This site asks a small protein to do two jobs at once. Helices on the target's surface offer greasy side chains, which reward close, water-excluding contact, but acidic, basic and polar groups lie among them, and these lose out if they are buried without a partner. A binder has to match both kinds of surface with a limited number of residues.

The target is RsbW, a serine/threonine-protein kinase from Microbacterium. The binder is a 64-residue minibinder, two helices joined by a loop. Its structures, and every change in binding described here, are a structure prediction model's judgment of the interface; nothing was measured in the lab.

Target sequence: MNTPSQPSPAEHVAAIRCPPDSVEDAHNFVEAVWEEHPDVVATDRMAMELVLSELVSNIIQNNPKRDVLCDVVVTVDNLELRLRTSDTGIAMIAKAGAGVMPEDTAESGRGLALIEMVTRSMDYRREQDRNVWLAVIDRSS

Starting binder sequence: QDKDDFRRRIEELIAELRILLRKLIKIKSNGEMTEEQREEARELREEAAEVLEELREMEEEERR

Computed backbone of the complex, before any changes:
């Protein structure tokens, strides 16, 4: 007897221009994702929404004098939620010329620490001219 | 009645978290933030993360 394989994770994609409308647009996009996945419980939705808010806010605050394009991919799986962002902003590590972390360091560090509290993992890499973040959230159910 | 109080508390935390997220979205949607708005956003983020952590702990306790 053949057991059905697990369905493929559903991927949802948006492109968002930062600033300043990008945070609200990102949340509108994620709300549409939830309409297609009614089984994702409220606490997991809110964890994703918090992470998205922090990532997009960091992108905007780190790039106050330039337009940034941010591609957002949300993946919904039975066991986890994934959020991948790819933005054209300045590099997180290469910010500086003076060795200073983004926006006086403390603000970005506290935002990332909060994200790490609510995610299983958070990974960063710089690919060509884009910052790529991957956040993974365990689903409660 | 402990079950009713437990579920009521969960619903209160969900409502609180939704309010915090709406405030964050509004602050972050208006372009450059003032110093006061940056501090408010920081406080809202920290409070939201604390509320979410409490929710997760309560949901784990309910499953026991």
């Amino acid at each position: 007897m053949n057991t059905p394989s697990q369905p493929s994770p559903a991927e949802h994609v948006a492109a968002i221009r930062c600033p300043p409308d990008s945070v609200e647009d990102a949340h509108n996009f994620v709300e549409a994702v939830w309409e297609e996945h009614p089984d994702v419980v409220a606490t997991d939705r809110m964890a994703m929404e918090l992470v998205l808010s922090e990532l997009v806010s960091n992108i905007i605050q780190n790039n106050p004098k330039r337009d940034v394009l941010c591609d957002v991919v949300v993946t919904v799986d039975n066991l986890e939620l994934r959020l991948r962002t790819s933005d054209t902003g300045i590099a997180m590590i290469a910010k500086a010329g003076a060795g200073v972390m983004p926006e006086d360091t403390a603000e970005s560090g506290r935002g990332l620490a909060l994200i790490e509290m609510v995610t299983r993992s958070m990974d960063y890499r710089r690919e060509q001219d884009r910052n790529v973040w991957l956040a993974v959230i365990d689903r409660s159910s | 009645q402990d079950k009713d109080d437990f579920r009521r508390r969960i619903e209160e935390l969900i409502a609180e978290l939704r309010i915090l997220l709406r405030k964050l979205i509004k602050i972050k949607s208006n372009g450059e933030m003032t110093e006061e708005q940056r501090e408010e956003a920081r406080e809202l983020r920290e409070e939201a993360a604390e509320v979410l952590e409490e929710l997760r702990e309560m949901e784990e306790e309910e499953r026991r």

The starting binder had no reliably predicted placement on the target, so its first contacts could not be read. Each variant was made from the incumbent, the best design so far.

## R56S

This change replaced a long, positively charged arginine on the binder's helix 2 with serine, which is short and neutral. What R56 touched was unclear, because the incumbent's placement was uncertain. The variant was predicted to impair binding, so R56 stayed. With no dependable contacts before or after, the structures don't explain the drop.

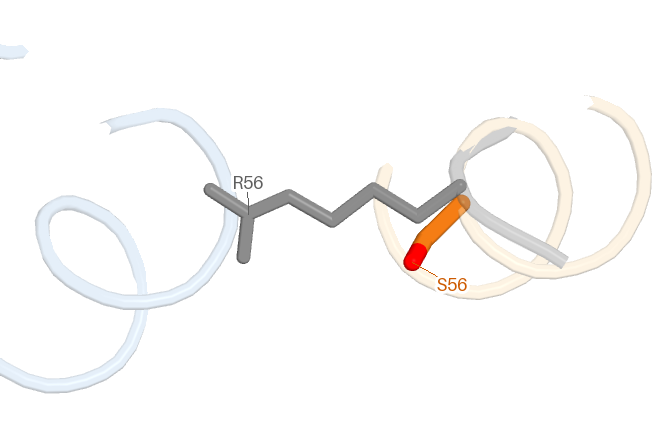
The R56S change, with the old side chain in gray, the new one in orange and the old binder laid onto the new pose; no target residue is close enough to be drawn. Each close-up shows one of several predicted models, with close polar atoms joined by dashes; the text goes by what most predictions agree on, which may be fewer bonds.

## R18Q/R63K

R18Q, on helix 1, removed a positive charge, while R63K, near the end of helix 2, kept one. Neither arginine had a contact that could be trusted. Predicted affinity was essentially unchanged, and the incumbent stood. The new side chains had no clearer placement, so the two effects can't be separated.

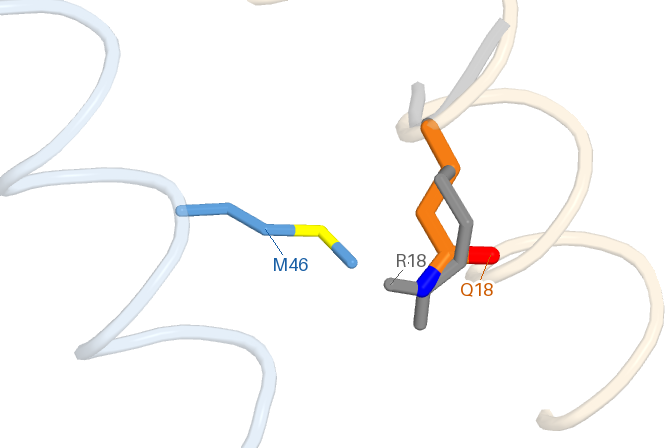
R18Q on helix 1, with the target's M46 nearby.

## M33R

M33 sat in the loop between the helices, with no dependable contact. The change swapped its flexible, nonpolar side chain for a charged one. This variant was predicted to boost binding and became the incumbent. The placement was now clear: R33 hydrogen-bonded to the target's S57 and lay against Q61, while its backbone also hydrogen-bonded to Q61. Arginine probably suits these polar neighbors better than methionine, which can't donate hydrogen bonds from its side chain.

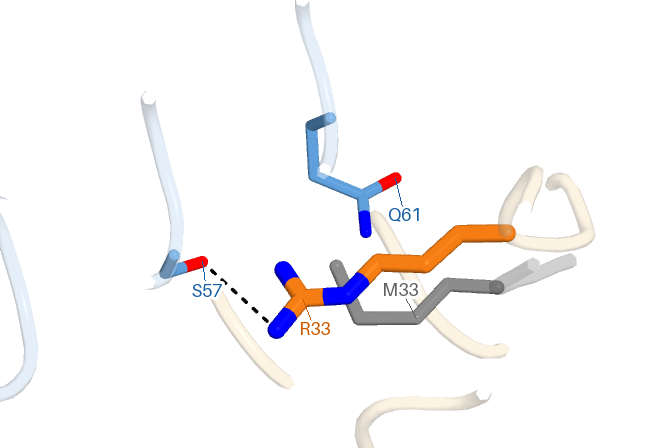
M33R in the binder's loop, beside the target's S57 and Q61.

## K28M/N30K

At the end of helix 1, K28 lay against the target's V23. In the loop, N30 touched P20 and its side chain hydrogen-bonded to P20's backbone. The variant made position 28 nonpolar and position 30 positively charged. It was predicted to diminish binding, and both changes were dropped. The predicted placement became unreliable, so no new contacts can be read. Losing asparagine's hydrogen bond may have contributed, but the pair doesn't show which change mattered.

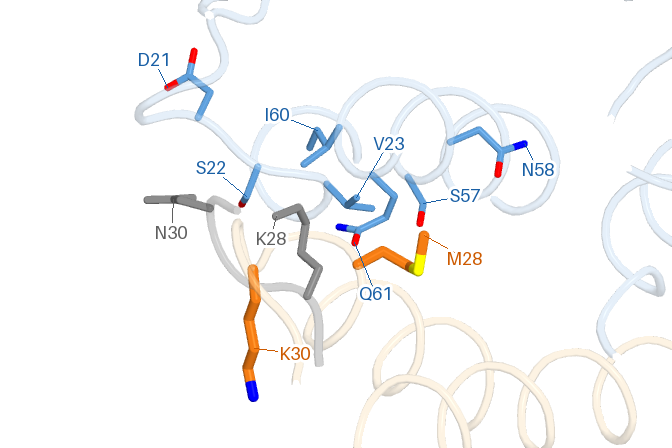
K28M and N30K, laid onto the earlier design's pose, near the target's V23, S57 and Q61.

## N30K/R42N

N30K was tried again, now with R42N on helix 2. N30 still held P20, while R42 only grazed the target's E107. Predicted affinity held level, so neither change was kept. K30 found no lasting contact, but N42 lay against R110, K28 reached E54, and R33 formed a salt bridge with E107. Replacing arginine at 42 may ease repulsion near the positively charged R110, with the lost P20 contact offsetting any benefit.

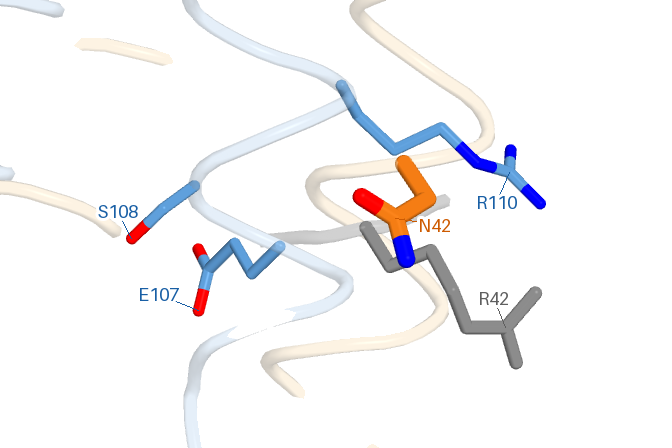
R42N on helix 2, facing the target's E107 and R110.

## R33I/L55M

R33 held S57 and Q61 as before, and L55 on helix 2 rested against the target's T43. The variant put a nonpolar isoleucine at 33 and a more flexible methionine at 55. It was predicted to impair binding, and the incumbent remained. No trustworthy placement survived. Isoleucine can't replace arginine's charge or side-chain hydrogen bonds, a plausible cause, though L55M may have played a part.

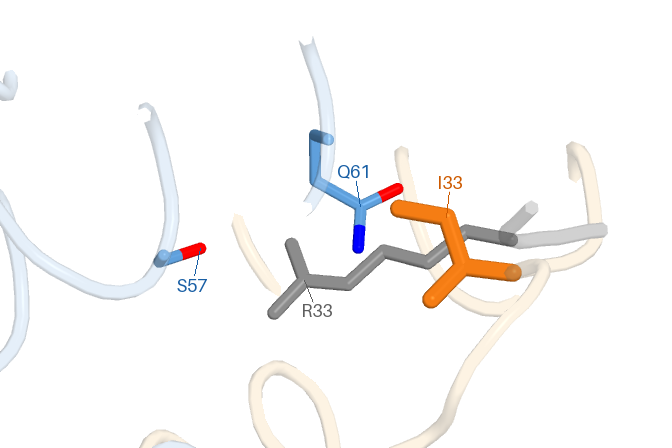
R33I, laid onto the earlier design's pose, near the target's S57 and Q61.

## I25V

On helix 1, I25 nestled against the target's V23, E24 and H27. Valine is also nonpolar, but one carbon smaller. Predicted affinity decreased, and I25 stayed. The variant's placement was no longer reliable; the smaller side chain may simply have filled less of the space beside these residues.

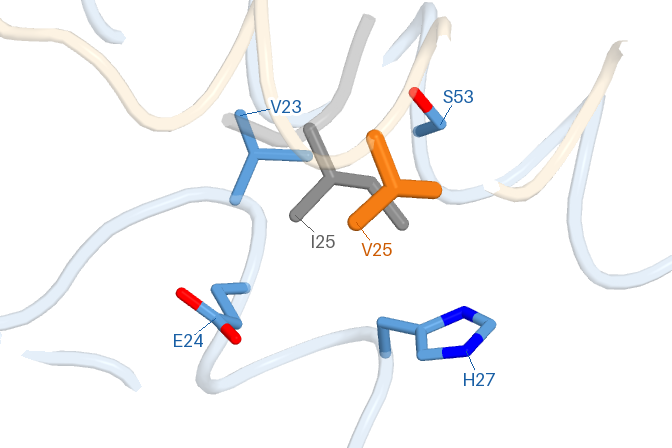
I25V on helix 1, near the target's V23, E24 and H27.

## A49H

A49, on helix 2, made only light contact with the target's L114 and M117. Histidine is much larger and more polar. The variant was predicted to diminish binding, so alanine was retained. Its placement could not be trusted, and the likely trouble is a bulky, polar ring where a small side chain had sat beside nonpolar residues.

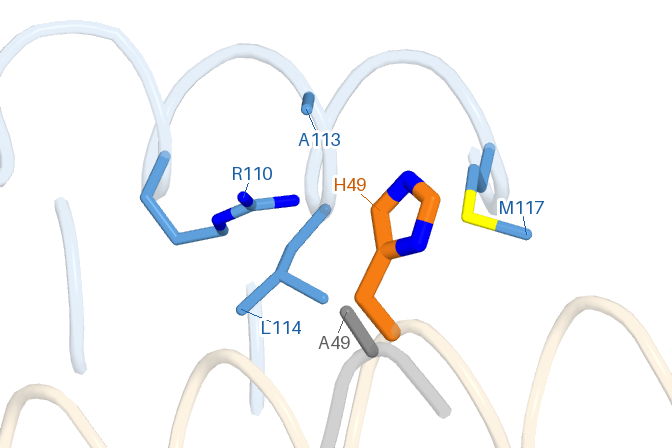
A49H on helix 2, near the target's L114 and M117.

## L21I/R42N

L21, on helix 1, lay against the target's M46, E49 and L50. L21I kept its size and greasiness but changed its branching. R42N returned alongside it, replacing an arginine that still only brushed E107. The variant was predicted to improve binding by a large margin, and both changes were carried forward. I21 kept M46 and L50 but not E49, N42 met R110, and R33 gained a salt bridge with E107. K28 also reached S53, and A48 reached L50. Isoleucine suits the nonpolar pair M46 and L50, but the gain can't be assigned to either change alone.

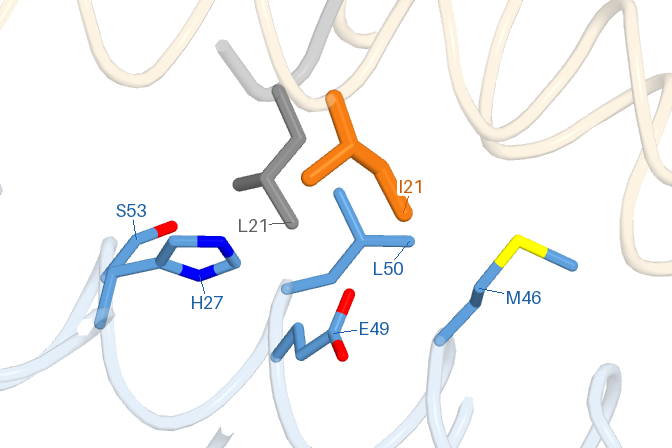
L21I on helix 1, beside the target's M46 and L50.

## R38I

R38, on helix 2, skimmed the target's E107. Isoleucine removed its positive charge. Predicted affinity barely moved, and R38 stayed. I38 skimmed E107 just as lightly, while R45 newly touched G111. An arginine with so slight a hold on its acidic neighbor probably had little to lose.

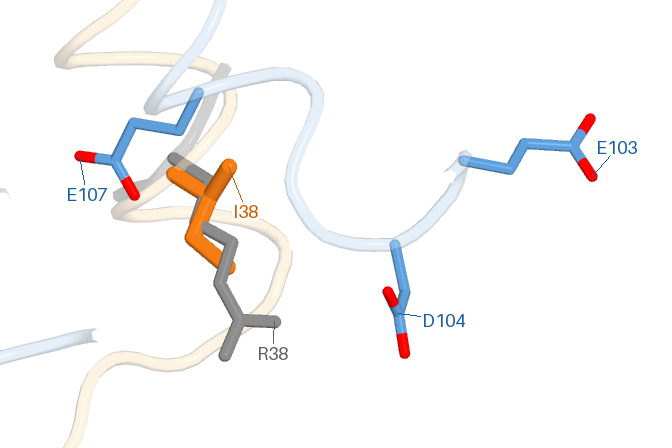
R38I on helix 2, near the target's E107.

## E35L/A49R

E35, at the start of helix 2, had no lasting target contact, while A49 now rested against M117. The variant made position 35 nonpolar and gave position 49 a long, charged side chain. It was predicted to impair binding severely, and the incumbent held. R49 still touched M117, and R56 now hydrogen-bonded to M117's backbone. However, R33 and R45 both lost salt bridges with E107, and R45 also left E54. Those lost charge pairings may account for much of the drop, whichever change caused them.

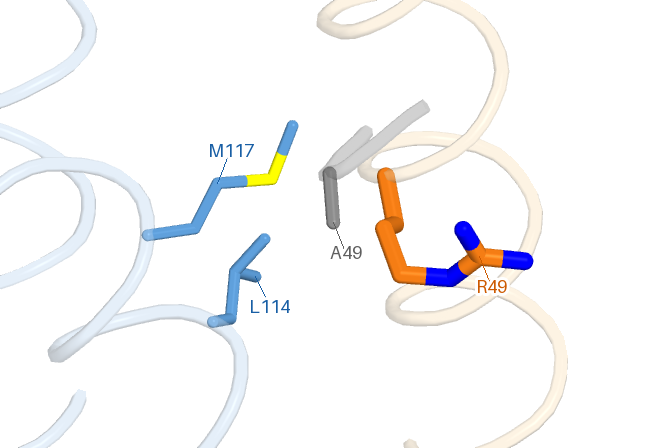
A49R on helix 2, near the target's L114 and M117.

## E59A/R63K

Near the end of helix 2, E59 hydrogen-bonded to the target's T43 and S140, and R63's side chain hydrogen-bonded to S140's backbone. E59A removed the acid; R63K kept the positive charge. Predicted affinity fell sharply, so both original residues stayed. K63 kept its hydrogen bond, while A59 touched nothing lastingly and I14 lost M46. Alanine can't make glutamate's side-chain hydrogen bonds, which makes E59A the likelier culprit, though it wasn't tested alone.

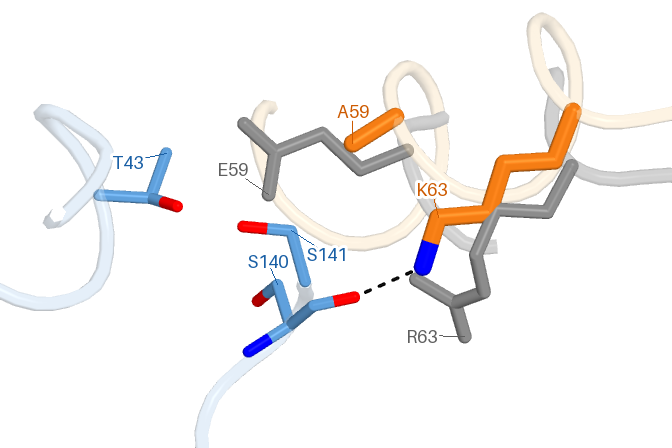
E59A and R63K on helix 2, near the target's T43 and S140.

## R18K/E35S

R18 lightly touched the target's A42 and M46, while E35 still had no lasting contact. R18K preserved charge; E35S removed it. The variant was predicted to diminish binding greatly, and the incumbent stood. K18 reached only M46, and S29 lost its side-chain hydrogen bond to E24's backbone, although R45 gained G111. These modest shifts don't fully explain so large a drop.

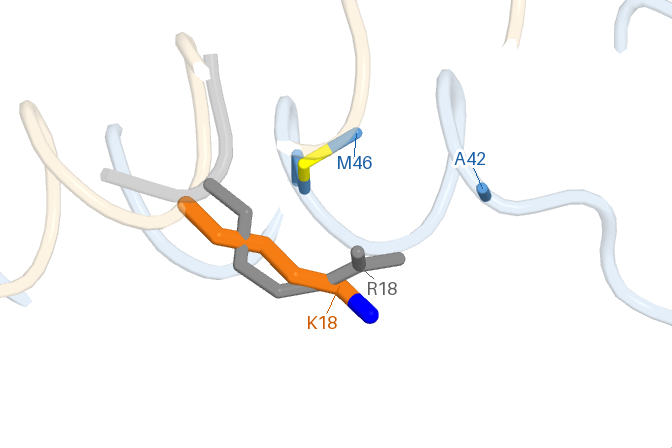
R18K on helix 1, near the target's A42 and M46.

## L52M/E59L

L52, on helix 2, was wedged against the target's A47 and V118, while E59 held T43 and S140. The variant put methionine at 52 and a nonpolar leucine at 59. Predicted affinity dropped steeply, and neither change was kept. The placement became unreliable. Leucine can't replace glutamate's hydrogen bonds, but L52M may also have done harm.

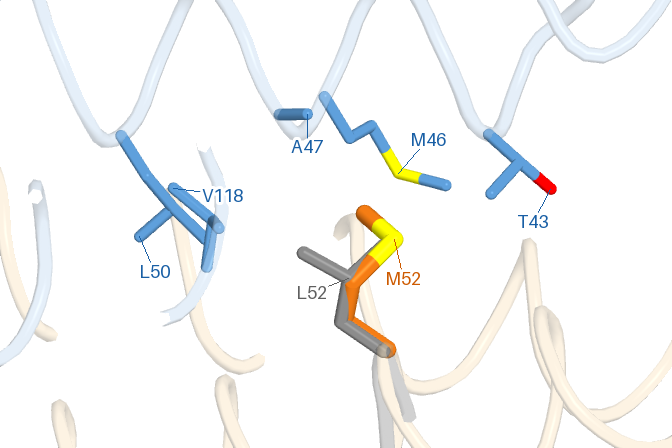
L52M, laid onto the earlier design's pose, near the target's A47 and V118.

## L55F/R63Y

L55 lightly touched the target's T43 and M46, and R63 hydrogen-bonded to S140's backbone. Both replacements were aromatic, and R63Y also removed a positive charge. The variant was predicted to impair binding badly, so the incumbent remained. No dependable contacts were left to read. Phenylalanine's bulk may not fit at 55, but the loss of R63 could matter equally.

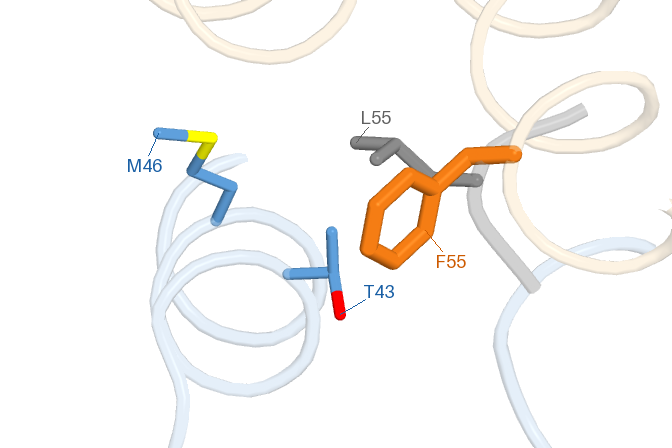
L55F on helix 2, near the target's T43 and M46.

## I14Y/R38Q

I14, on helix 1, lay against the target's A42 and M46, and R38 still only grazed E107. The variant introduced a large aromatic ring at 14 and a neutral side chain at 38. Predicted affinity decreased by a wide margin, and both changes were rejected. Y14 actually touched more, adding T43, while Q38 lost E107 and E59 no longer rested on T43. The ring may have crowded E59, but the contacts don't settle it.

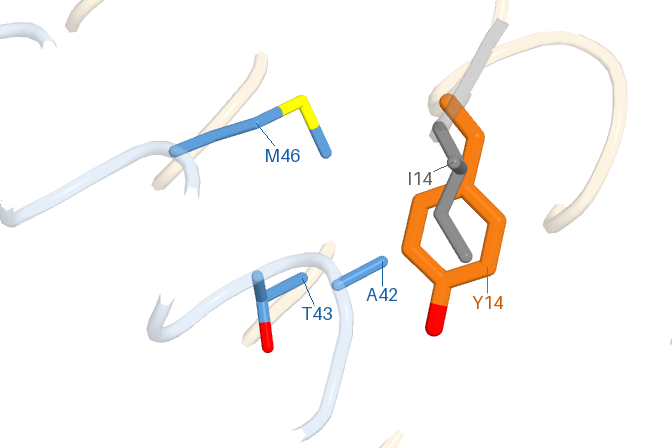
I14Y on helix 1, near the target's A42, T43 and M46.

## L52I

This time position 52 changed alone. L52 still filled the space beside A47 and V118; isoleucine has the same number of carbons but branches closer to the backbone. Binding was predicted to suffer heavily, so leucine stayed. I52 kept V118 but lost A47. R33 and R45 lost their salt bridges with E107, and E59 left T43, despite new K28 contacts with E54 and S57. Equal greasiness was evidently not enough, which suggests that side-chain shape matters here.

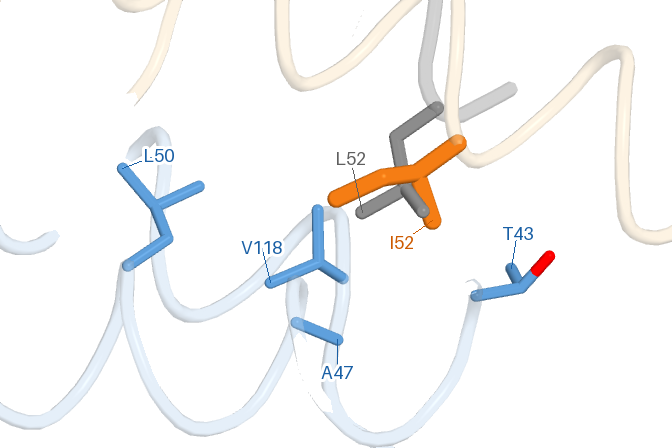
L52I on helix 2, near the target's A47 and V118.

## I25E/K28L

I25 lay against the target's E24 and H27. K28 touched V23, S53 and S57, hydrogen-bonded to S53 and formed a salt bridge with E54. The variant swapped the character of both positions: acidic at 25, nonpolar at 28. It was predicted to improve binding, and both changes were carried forward. E25 hydrogen-bonded to H27 and S53 and touched V23, while L28 lay against S53, E54 and S57. R38 and R45 also gained contacts with E107 and G111, though S29 lost E24. Glutamate's new hydrogen bonds may outweigh the lost lysine pairing, but the two changes weren't separated.

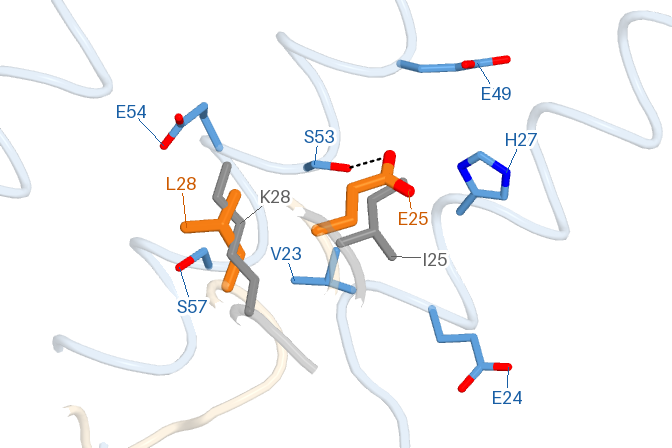
I25E and K28L on helix 1, near the target's H27, S53, E54 and S57.

## R45L/R63W

R45, on helix 2, formed salt bridges with the target's E54 and E107 and touched R110, G111 and L114. R63 hydrogen-bonded to S140's backbone. Both arginines gave way to nonpolar or aromatic side chains. The variant was predicted to diminish binding drastically, and the incumbent kept both arginines. L45 retained E54, G111 and L114 and added I115, but W63 had no lasting contact, and R33 lost its salt bridge with E107. Leucine can't pair with acidic residues, a likely part of the loss.

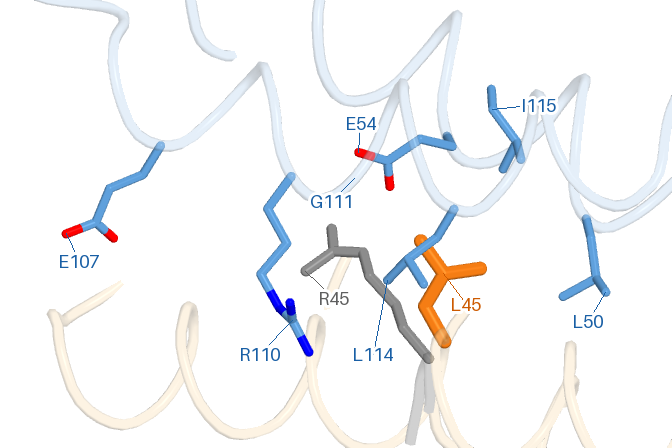
R45L on helix 2, near the target's E54, E107 and L114.

## The final design

The best design carries M33R, L21I, R42N, I25E and K28L. It is predicted to bind far better than the starting binder, with a confidently placed interface.

Final binder sequence: QDKDDFRRRIEELIAELRILIRKLEKILSNGERTEEQREEANELREEAAEVLEELREMEEEERR

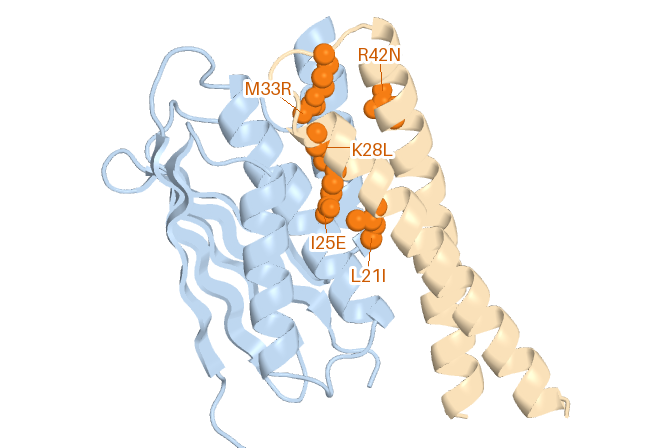
The whole final complex, with the target in pale blue, the binder in pale orange and the side chains that differ from the start as orange spheres.

## What this target wants from a binder

The predictions favor a nonpolar core flanked by well-matched polar contacts. On helix 1, I14, L17 and I21 cover the target's M46, with I14 also reaching A42 and I21 reaching L50. On helix 2, L52 fits against A47 and V118. Position 52 gives the clearest warning: even isoleucine, tested alone, was predicted to cost a great deal. Position 49 favors small alanine over histidine.

Around that core, charge and hydrogen bonding seem to matter. Arginine at 33 suits S57, Q61 and E107, and its arrival was a predicted gain by itself. R45 pairs with E54 and E107, E59 holds T43, and R63 reaches S140's backbone. Replacing these three with nonpolar or aromatic residues looks unwise, although each was changed only alongside another residue.

Position 25 favored isoleucine over valine, yet glutamate arrived with a further predicted gain when paired with L28. Likewise, N42 next to R110 came with a large gain alongside I21, but none alongside K30. Those pairs are best treated as pairs. R38 seems more tolerant, since isoleucine there changed little. The broader lesson is to match the target's neighboring chemistry, and to be wary of added bulk or lost charge even when a variant still makes plenty of contacts.